Client: The target is a PPOX class F420-dependent oxidoreductase from Actinomycetota, possibly just one domain of it: MITDEKYARLTTYTRSGEAKTLPIWLADLGDGTCGFTTWSGSWKAKRLTNDPRVELQASDTRGHINEGSEPLTGTAIIAYDADFVRVRKAIQAKYGFEVTLIRLLVWLKTLFGGGGPSDCAIIITLQD

The starting nanobody is: EVQLVESGGGLVQAGGSLRLSCVASGIDVGSHSLAWYRQPPGNERDWVATIAKRYTQYADSVKGRFTVSRDNAKNTLYLQMNSLEPEDTATYYCWDFKHKIWGQGTLVTVSS

This is the structural model for those sequences.
Amino acid sequence: MITDEKYARLTTYTRSGEAKTLPIWLADLGDGTCGFTTWSGSWKAKRLTNDPRVELQASDTRGHINEGSEPLTGTAIIAYDADFVRVRKAIQAKYGFEVTLIRLLVWLKTLFGGGGPSDCAIIITLQD
Amino acid sequence: EVQLVESGGGLVQAGGSLRLSCVASGIDVGSHSLAWYRQPPGNERDWVATIAKRYTQYADSVKGRFTVSRDNAKNTLYLQMNSLEPEDTATYYCWDFKHKIWGQGTLVTVSS
Repeated sequence: MITDEKYARLTTYTRSGEAKTLPIWLADLGDGTCGFTTWSGSWKAKRLTNDPRVELQASDTRGHINEGSEPLTGTAIIAYDADFVRVRKAIQAKYGFEVTLIRLLVWLKTLFGGGGPSDCAIIITLQD
Repeated sequence: EVQLVESGGGLVQAGGSLRLSCVASGIDVGSHSLAWYRQPPGNERDWVATIAKRYTQYADSVKGRFTVSRDNAKNTLYLQMNSLEPEDTATYYCWDFKHKIWGQGTLVTVSS
């Protein structure tokens, strides 16, 4: 299962159809969907507002696909409030100790003017 | 072989309504995520609405005016378009997320 992998490469699309890829954490949500948390101002969130097409593929931390893995296609929604909390909890459950390290790195990045704290979730329905 | 065939397009006056159909073959509409996209003349293809197993979602420009639905017995996806505006003029396409297949499109023209 893609949600058993530590990392996944997410593909989203610009309005002109250009594919953009990045590595993400991915958690099973227990209802046949999967997801992760992100900042609503990020380019991935903006792209998904305009085009919900996504692809997921097992990858390393840099987004290099794992040998023998296959891309999975799906559709995404952007969720707030209770659904954001649910996804955040699923991410925390899967990545527990690593969440603390990443929070430190994000905090350092925020001090230098990058990004913001997660405030929404991307919930993905994969097609099999 | 997966195929999607759109129909129901035509000329309609602003404020009018139109229902588009997308008949699917080779997939079960009830178990797949499907979407409507549109391409205004001379512009990029824009997402309109998605229907998935557990949700529907709409682009802000059509929210409240358009409704996506499906009829599993007819294996058909619908787009009900109300309160049409000239900006809704476009070729409308059905999209299957799993197979990455477009239909051939159906033209909707909204006159003022």

Consultant: Every structure and binding outcome here is computed rather than measured.

Client: Numbering each chain sequentially, does p.Arg54Lys + p.Tyr55Arg make the nanobody a better or worse binder? In CDR2, Arg54 hydrogen-bonds to the backbone of target Asp31, and Tyr55 rests against target Ile77.

Consultant: A far worse binder, by prediction, with no reliable docking. A charge beside hydrophobic Ile77 may be unwelcome, though either replacement could be responsible. The starting design remains our template.

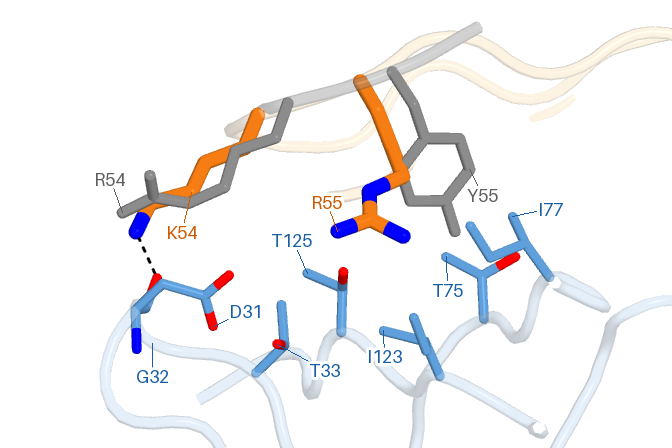
Replacements p.Arg54Lys + p.Tyr55Arg near target Asp31 and Ile77, with old side chains gray, new ones orange and target residues blue. Each close-up shows one of several predicted models, with close polar atoms joined by dashes; only those that persist from model to model count as bonds in the text.

Client: Does p.Thr50Glu + p.Arg54Lys + p.Gln57Tyr push affinity up or down? Besides Arg54's hydrogen bond, Thr50 grazes target Pro52 and Thr75, and Gln57 contacts target Ile77.

Consultant: Sharply down in the prediction, which settles on no complex. Glutamate may lack a charge partner there, but these CDR2 changes cannot be separated.

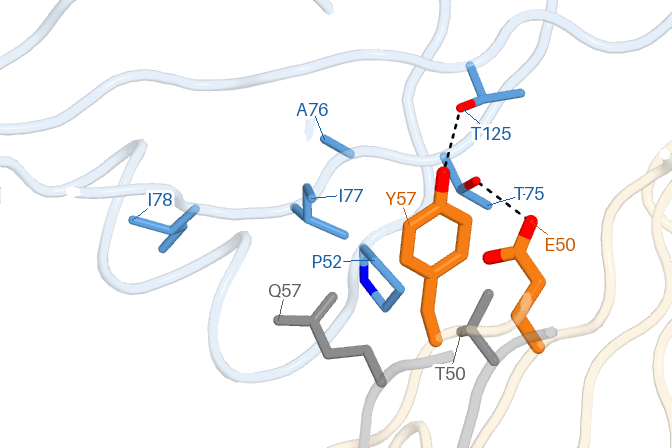
Replacements p.Gln57Tyr + p.Thr50Glu near target Pro52, Thr75 and Ile77.

Client: Characterise p.Tyr55Thr + p.Lys98Gln. Tyr55 meets target Ile77; Lys98, in CDR3, lies against target Gln127 and Asp128, hydrogen-bonding to the latter's backbone.

Consultant: Severely impaired predicted binding, without a dependable placement. Threonine may be too short for Ile77, and glutamine gives up a positive charge near the target's acidic end.

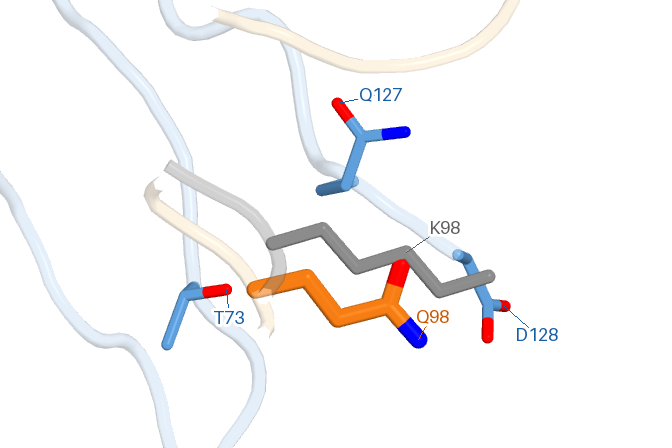
Replacement p.Lys98Gln beside target Gln127 and Asp128.

Client: Would p.Arg54Leu + p.Tyr55Trp + p.Gln57Arg improve on the template? That changes the bond to target Asp31 and both residues touching target Ile77.

Consultant: No, a major predicted setback, with the docking unresolved. Leucine's side chain cannot hydrogen-bond, and two larger residues might crowd Ile77.

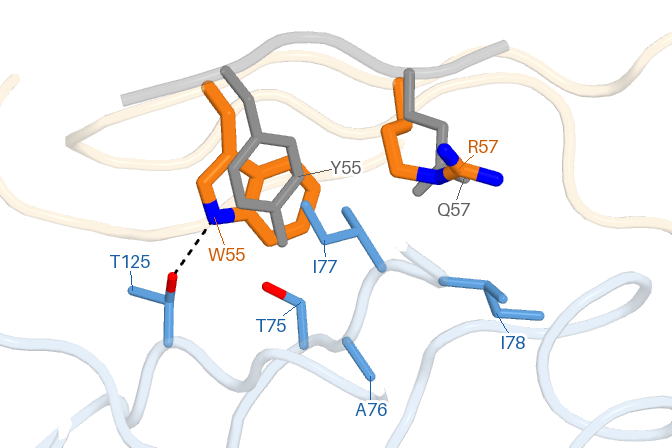
Replacements p.Tyr55Trp + p.Gln57Arg around target Ile77.

Client: Is p.Ser33Gly + p.Thr50Asn + p.Arg54Phe a downgrade? Ser33, in CDR1, hydrogen-bonds to target Gln127 through backbone and side chain; Thr50 brushes target Pro52 and Thr75, and Arg54 bonds to target Asp31.

Consultant: Yes, a steep computed downgrade, with no convincing complex. Removing two hydrogen-bonding side chains together could account for it.

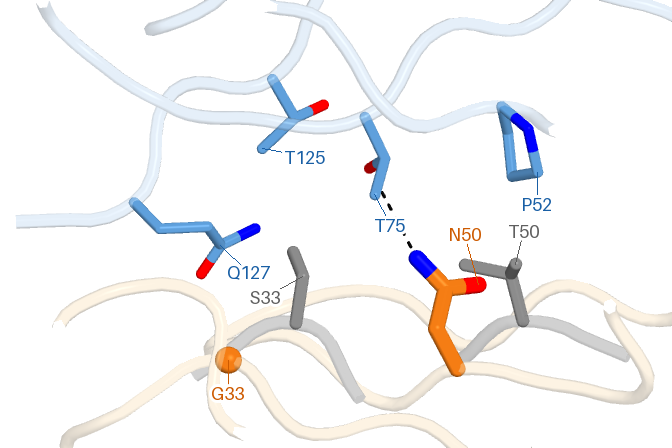
Replacements p.Ser33Gly + p.Thr50Asn near target Pro52, Thr75 and Gln127.

Client: Better or worse with p.Ser31Arg + p.Phe97Lys? Ser31 has no consistent contact. Phe97, in CDR3, sits against target Arg53, Thr75 and Gln127, with a backbone hydrogen bond to target Thr73.

Consultant: Much worse, as modelled, and the nanobody finds no clear position. I suspect Lys97, which trades a flat packing surface for a positive charge near target Arg53.

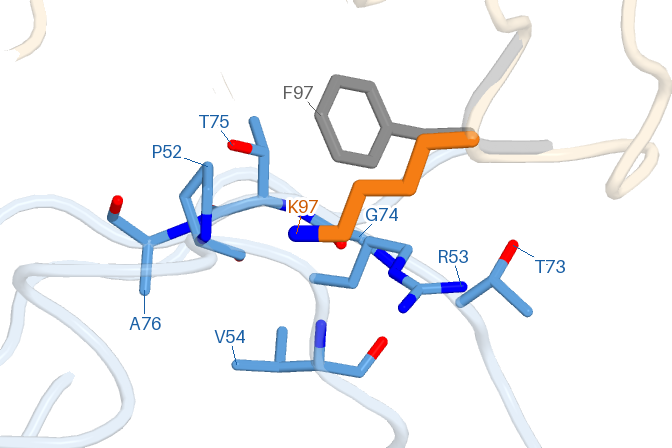
Replacement p.Phe97Lys, overlaid on the template's pose, near target Arg53, Thr73 and Thr75.

Client: Which way does p.His32Asn + p.Lys100Glu move affinity? His32 skims target Gln127; Lys100, in CDR3, forms a salt bridge with target Glu55 and touches target Thr73.

Consultant: Neither direction, the prediction suggests, so the template stays. Asn32 still skims Gln127, and Glu100 keeps the Thr73 contact while facing Glu55 with a like charge. That salt bridge appears dispensable, unless Asn32 masks its loss.

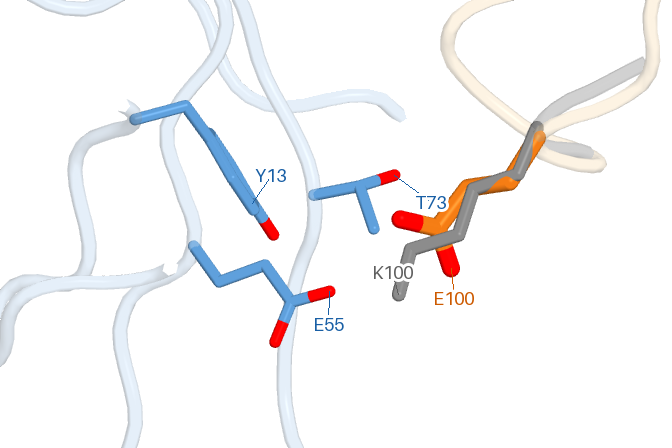
Replacement p.Lys100Glu near target Glu55 and Thr73.

Client: What is the outcome of p.Ser33Asn + p.Gln57Asn? Ser33 has its hydrogen bonds to target Gln127, and Gln57 leans on target Ile77.

Consultant: Improved predicted binding, making this the template. Asn33 keeps the backbone bond to Gln127 and now reaches target Thr75, while Asn57 scarcely meets Ile77. The added packing at 33 plausibly outweighs the lost hydroxyl bond, though neither replacement is isolated.

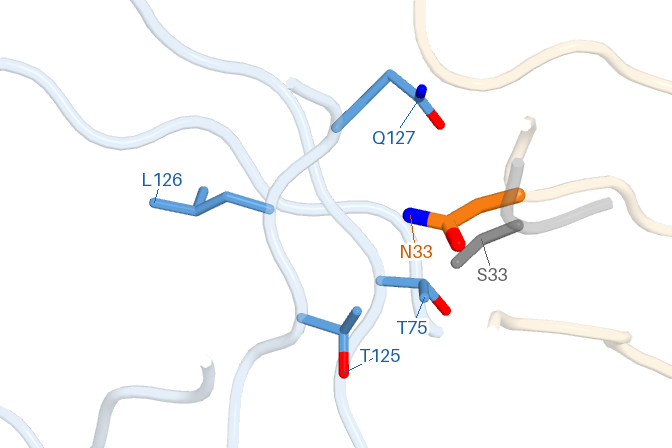
Replacement p.Ser33Asn near target Thr75 and Gln127.

Client: Would switching to p.His32Ile + p.Asn33Gly help? His32 now rests on target Gln127; Asn33 bonds to it and contacts target Thr75.

Consultant: No, a large setback is predicted. Gly33 retains the backbone bond but loses Thr75, and Ile32 only grazes Gln127. New contacts elsewhere, including binder Tyr55 hydrogen-bonding to Thr75, apparently cannot repay the lost CDR1 packing.

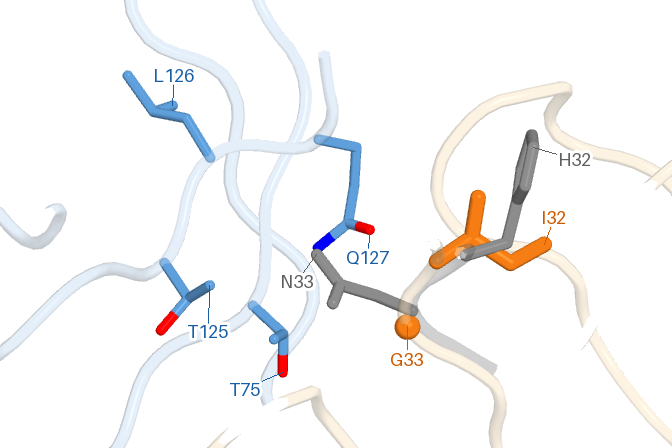
Replacements p.Asn33Gly + p.His32Ile near target Thr75 and Gln127.

Client: Should p.Ala52Phe + p.Asn57Ser + p.Phe97Asn count as a downgrade? In CDR2, Ala52 lightly touches target Thr75 and Thr125, and Asn57 target Ile77. Phe97 covers target Arg53 and Thr75.

Consultant: Yes, a severe predicted one, lacking a credible docking. Losing the ring at 97 may strip out central packing, and a ring at 52 may not fit.

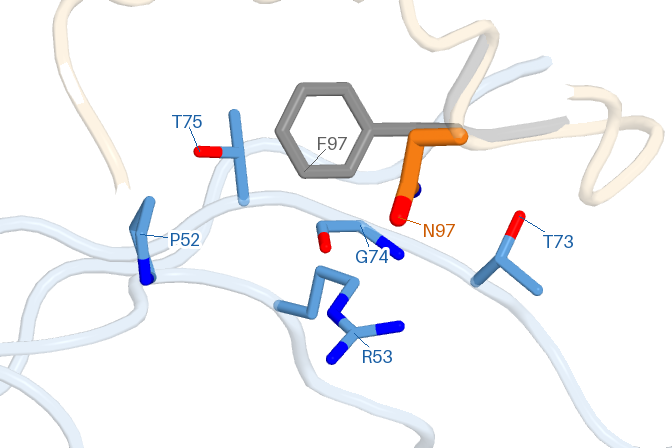
Replacement p.Phe97Asn, overlaid on the template's pose, near target Arg53 and Thr75.

Client: Does p.Tyr55His + p.Phe97Lys + p.Lys100Leu give a better or worse binder? The old residues contact target Ile77, Arg53 with Thr75, and Glu55, respectively.

Consultant: A far worse one computationally, with no settled arrangement. Since charge reversal at 100 seems tolerated, the changes at 97 and 55 are likelier causes.

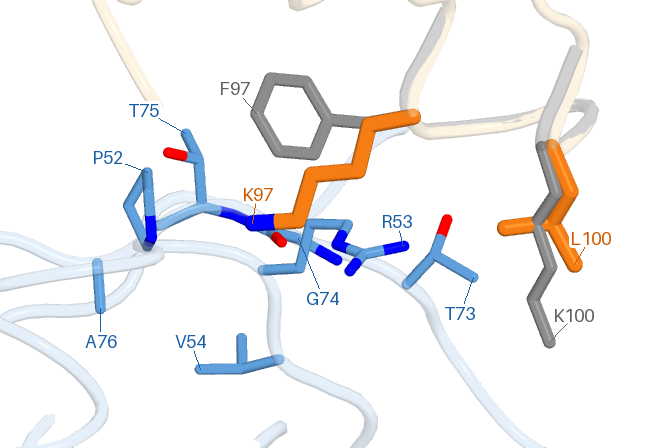
Replacements p.Phe97Lys + p.Lys100Leu, overlaid on the template's pose, with target Arg53, Thr73 and Thr75.

Client: Up or down with p.Ser31Pro + p.Asn33Gln + p.Thr50Ile? In this template, Ser31 and Asn33 make backbone hydrogen bonds to target Gln127, and Asn33 and Thr50 touch target Thr75.

Consultant: Far down, the prediction says, and the binding mode is uncertain. Proline could distort CDR1, or the longer polar glutamine could sit badly against Thr75.

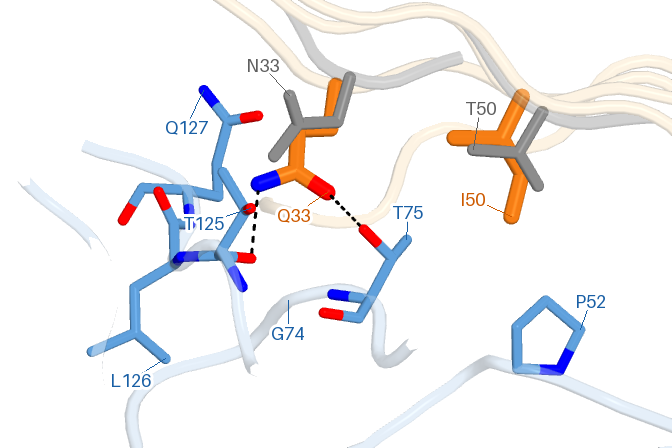
Replacements p.Asn33Gln + p.Thr50Ile near target Pro52, Thr75 and Gln127.

Client: Characterise p.Ser31Ala + p.Asn33Leu. Both old residues bond to target Gln127 through their backbones, and Asn33 also meets target Thr75.

Consultant: Improved binding in the prediction, so this becomes the template. Both backbone bonds survive, and Leu33 nestles against target Gly74, Thr75, Thr125 and Gln127. Framework Tyr37 gains a hydrogen bond to target Arg53. Leucine probably suits the nonpolar parts of those threonines, though Ala31 may contribute.

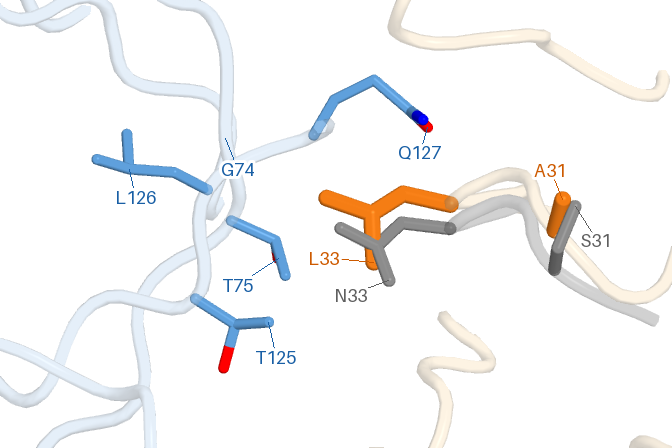
Replacements p.Asn33Leu + p.Ser31Ala near target Gly74, Thr75, Thr125 and Gln127.

Client: Would p.Leu33Ser + p.Lys98Tyr be an improvement? Leu33 fills that threonine-lined patch, and Lys98 lies along target Gln127.

Consultant: No, a predicted setback. Ser33 regains its side-chain bond to Gln127, and Tyr98 touches target Gln127 and Asp128. However, the leucine packing disappears, along with the Ala31 bond and Tyr37's bond to target Arg53. Covering the patch seems worth more than serine's hydrogen bond.

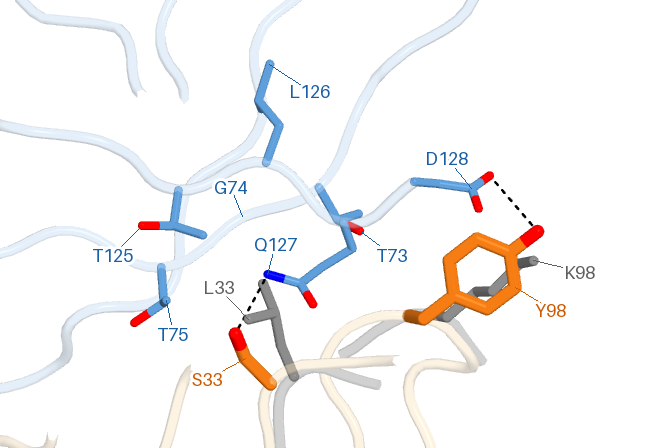
Replacements p.Leu33Ser + p.Lys98Tyr near target Thr75, Thr125, Gln127 and Asp128.

Client: Is p.His32Gln + p.Phe97His a downgrade? His32 brushes target Gln127, while Phe97 spans target Arg53, Gly74 and Thr75.

Consultant: Yes, a large predicted downgrade. Gln32 hydrogen-bonds to Gln127, and His97 to the Gly74 backbone, keeping the Arg53 contact and the backbone bond to target Thr73. Packing against Gly74 and Thr75 is lost, so a smaller polar ring seems a poor substitute despite the extra bonds.

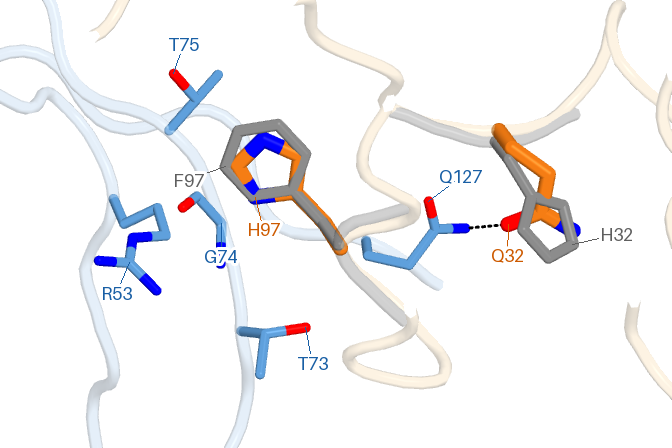
Replacements p.Phe97His + p.His32Gln near target Arg53, Gly74, Thr75 and Gln127.

Client: Better or worse with p.Thr50Asn + p.Ala52Lys? Thr50 rests against target Thr75, and Ala52 just reaches target Thr125.

Consultant: Considerably worse by prediction, with no trustworthy complex. Lysine may be too long for alanine's space, and asparagine lacks threonine's methyl group for packing.

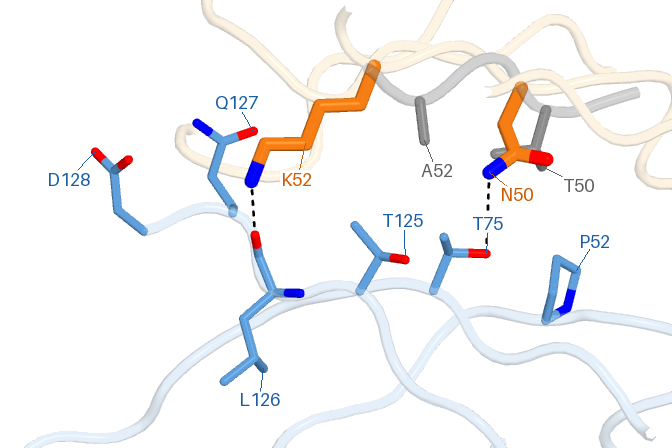
Replacements p.Ala52Lys + p.Thr50Asn near target Thr75 and Thr125.

Client: How does affinity move with p.Ala52Pro + p.Tyr55His + p.Asn57Asp? Ala52 grazes target Thr125; Tyr55 contacts target Ile77 and Thr125, hydrogen-bonding to the latter; Asn57 skims target Ala76 and Ile77.

Consultant: Steeply down, as computed. Pro52 and His55 make no lasting contact, leaving charged Asp57 against Ile77. That is probably poor cover for a hydrophobic residue, and proline may also reshape CDR2.

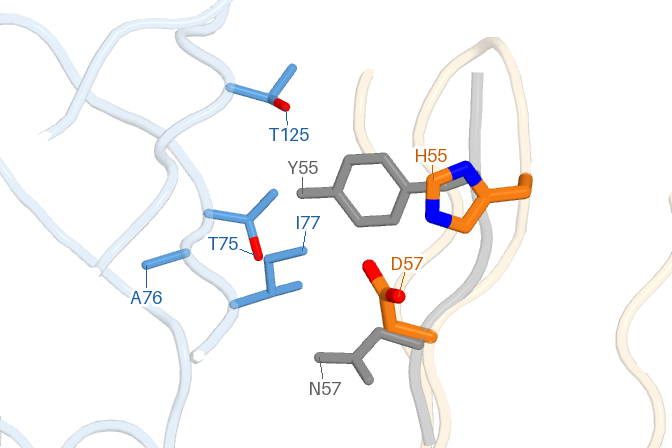
Replacements p.Tyr55His + p.Asn57Asp near target Ile77 and Thr125.

Client: What about p.His32Asn + p.Tyr55Leu + p.Lys98Arg? His32 lightly touches target Gln127, Tyr55 engages target Ile77 and Thr125, and Lys98 rests on Gln127.

Consultant: Improved predicted binding, and we carry it forward. Asn32 settles against Gln127, Leu55 keeps Ile77 while giving up Thr125, and Arg98 adds a hydrogen bond to the backbone of target Asp128. Hydrophobic contact seems sufficient at 55, and arginine's reach may help, but credit cannot be divided.

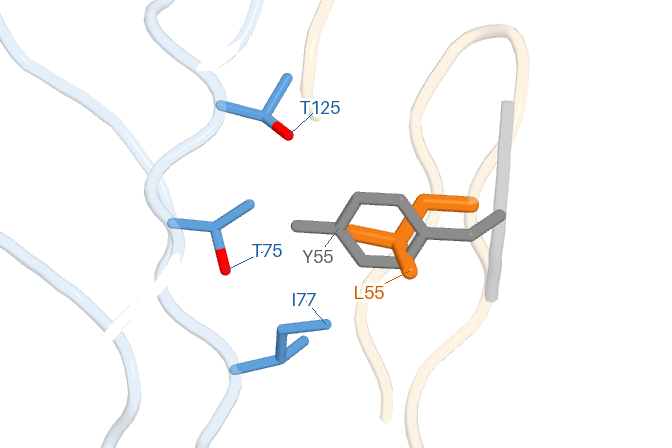
Replacement p.Tyr55Leu near target Ile77 and Thr125.

Client: Would p.Leu33Asn + p.Arg98Gly improve the template? Leu33 covers target Gly74, Thr75, Thr125 and Gln127; Arg98 contacts Gln127 and bonds to target Asp128.

Consultant: No, a major predicted setback. Asn33 keeps only its backbone bond to Gln127, and Gly98 merely brushes target Thr73 and Gln127. Asn32 gains a bond to Gln127, apparently too little to offset both losses.

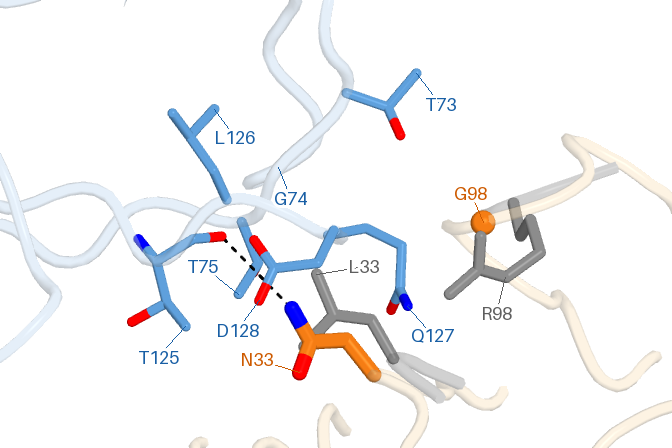
Replacements p.Leu33Asn + p.Arg98Gly near target Thr75, Thr125, Gln127 and Asp128.

Client: Which design is best overall?

Consultant: The one carrying p.Ser31Ala + p.His32Asn + p.Ser33Leu + p.Tyr55Leu + p.Gln57Asn + p.Lys98Arg relative to the start. It is predicted to bind far better, with moderate confidence in its interface: EVQLVESGGGLVQAGGSLRLSCVASGIDVGANLLAWYRQPPGNERDWVATIAKRLTNYADSVKGRFTVSRDNAKNTLYLQMNSLEPEDTATYYCWDFRHKIWGQGTLVTVSS

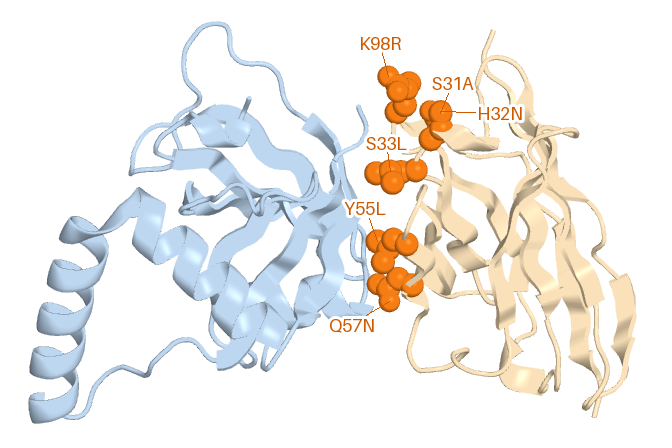
The whole final complex, target pale blue and binder pale orange, with side chains that differ from the start as orange spheres.

Client: What does this target want from a binder?

Consultant: The predictions favor nonpolar packing across its strands: binder Leu33 over target Gly74, Thr75 and Thr125, Phe97 against target Arg53, Gly74 and Thr75, and leucine or tyrosine at 55 against target Ile77. At the target's tail, they favor backbone hydrogen bonding from position 33 to Gln127 and a long basic residue at 98 near Asp128. Binder Lys100's salt bridge looks optional.

The framework contributes too, although no variant tests it. Binder Tyr37 bonds to target Asp51 and Arg53, Trp47 and Trp95 lie against target Pro52 and Arg53 respectively, and Asp46 pairs with target Arg15.

The predictions argue against glycine at 33, polar residues at 97, and trading packing for extra hydrogen bonds. Every variant altering binder Thr50, Ala52 or Arg54 also fares far worse, always alongside other replacements, so keeping those residues is the cautious choice.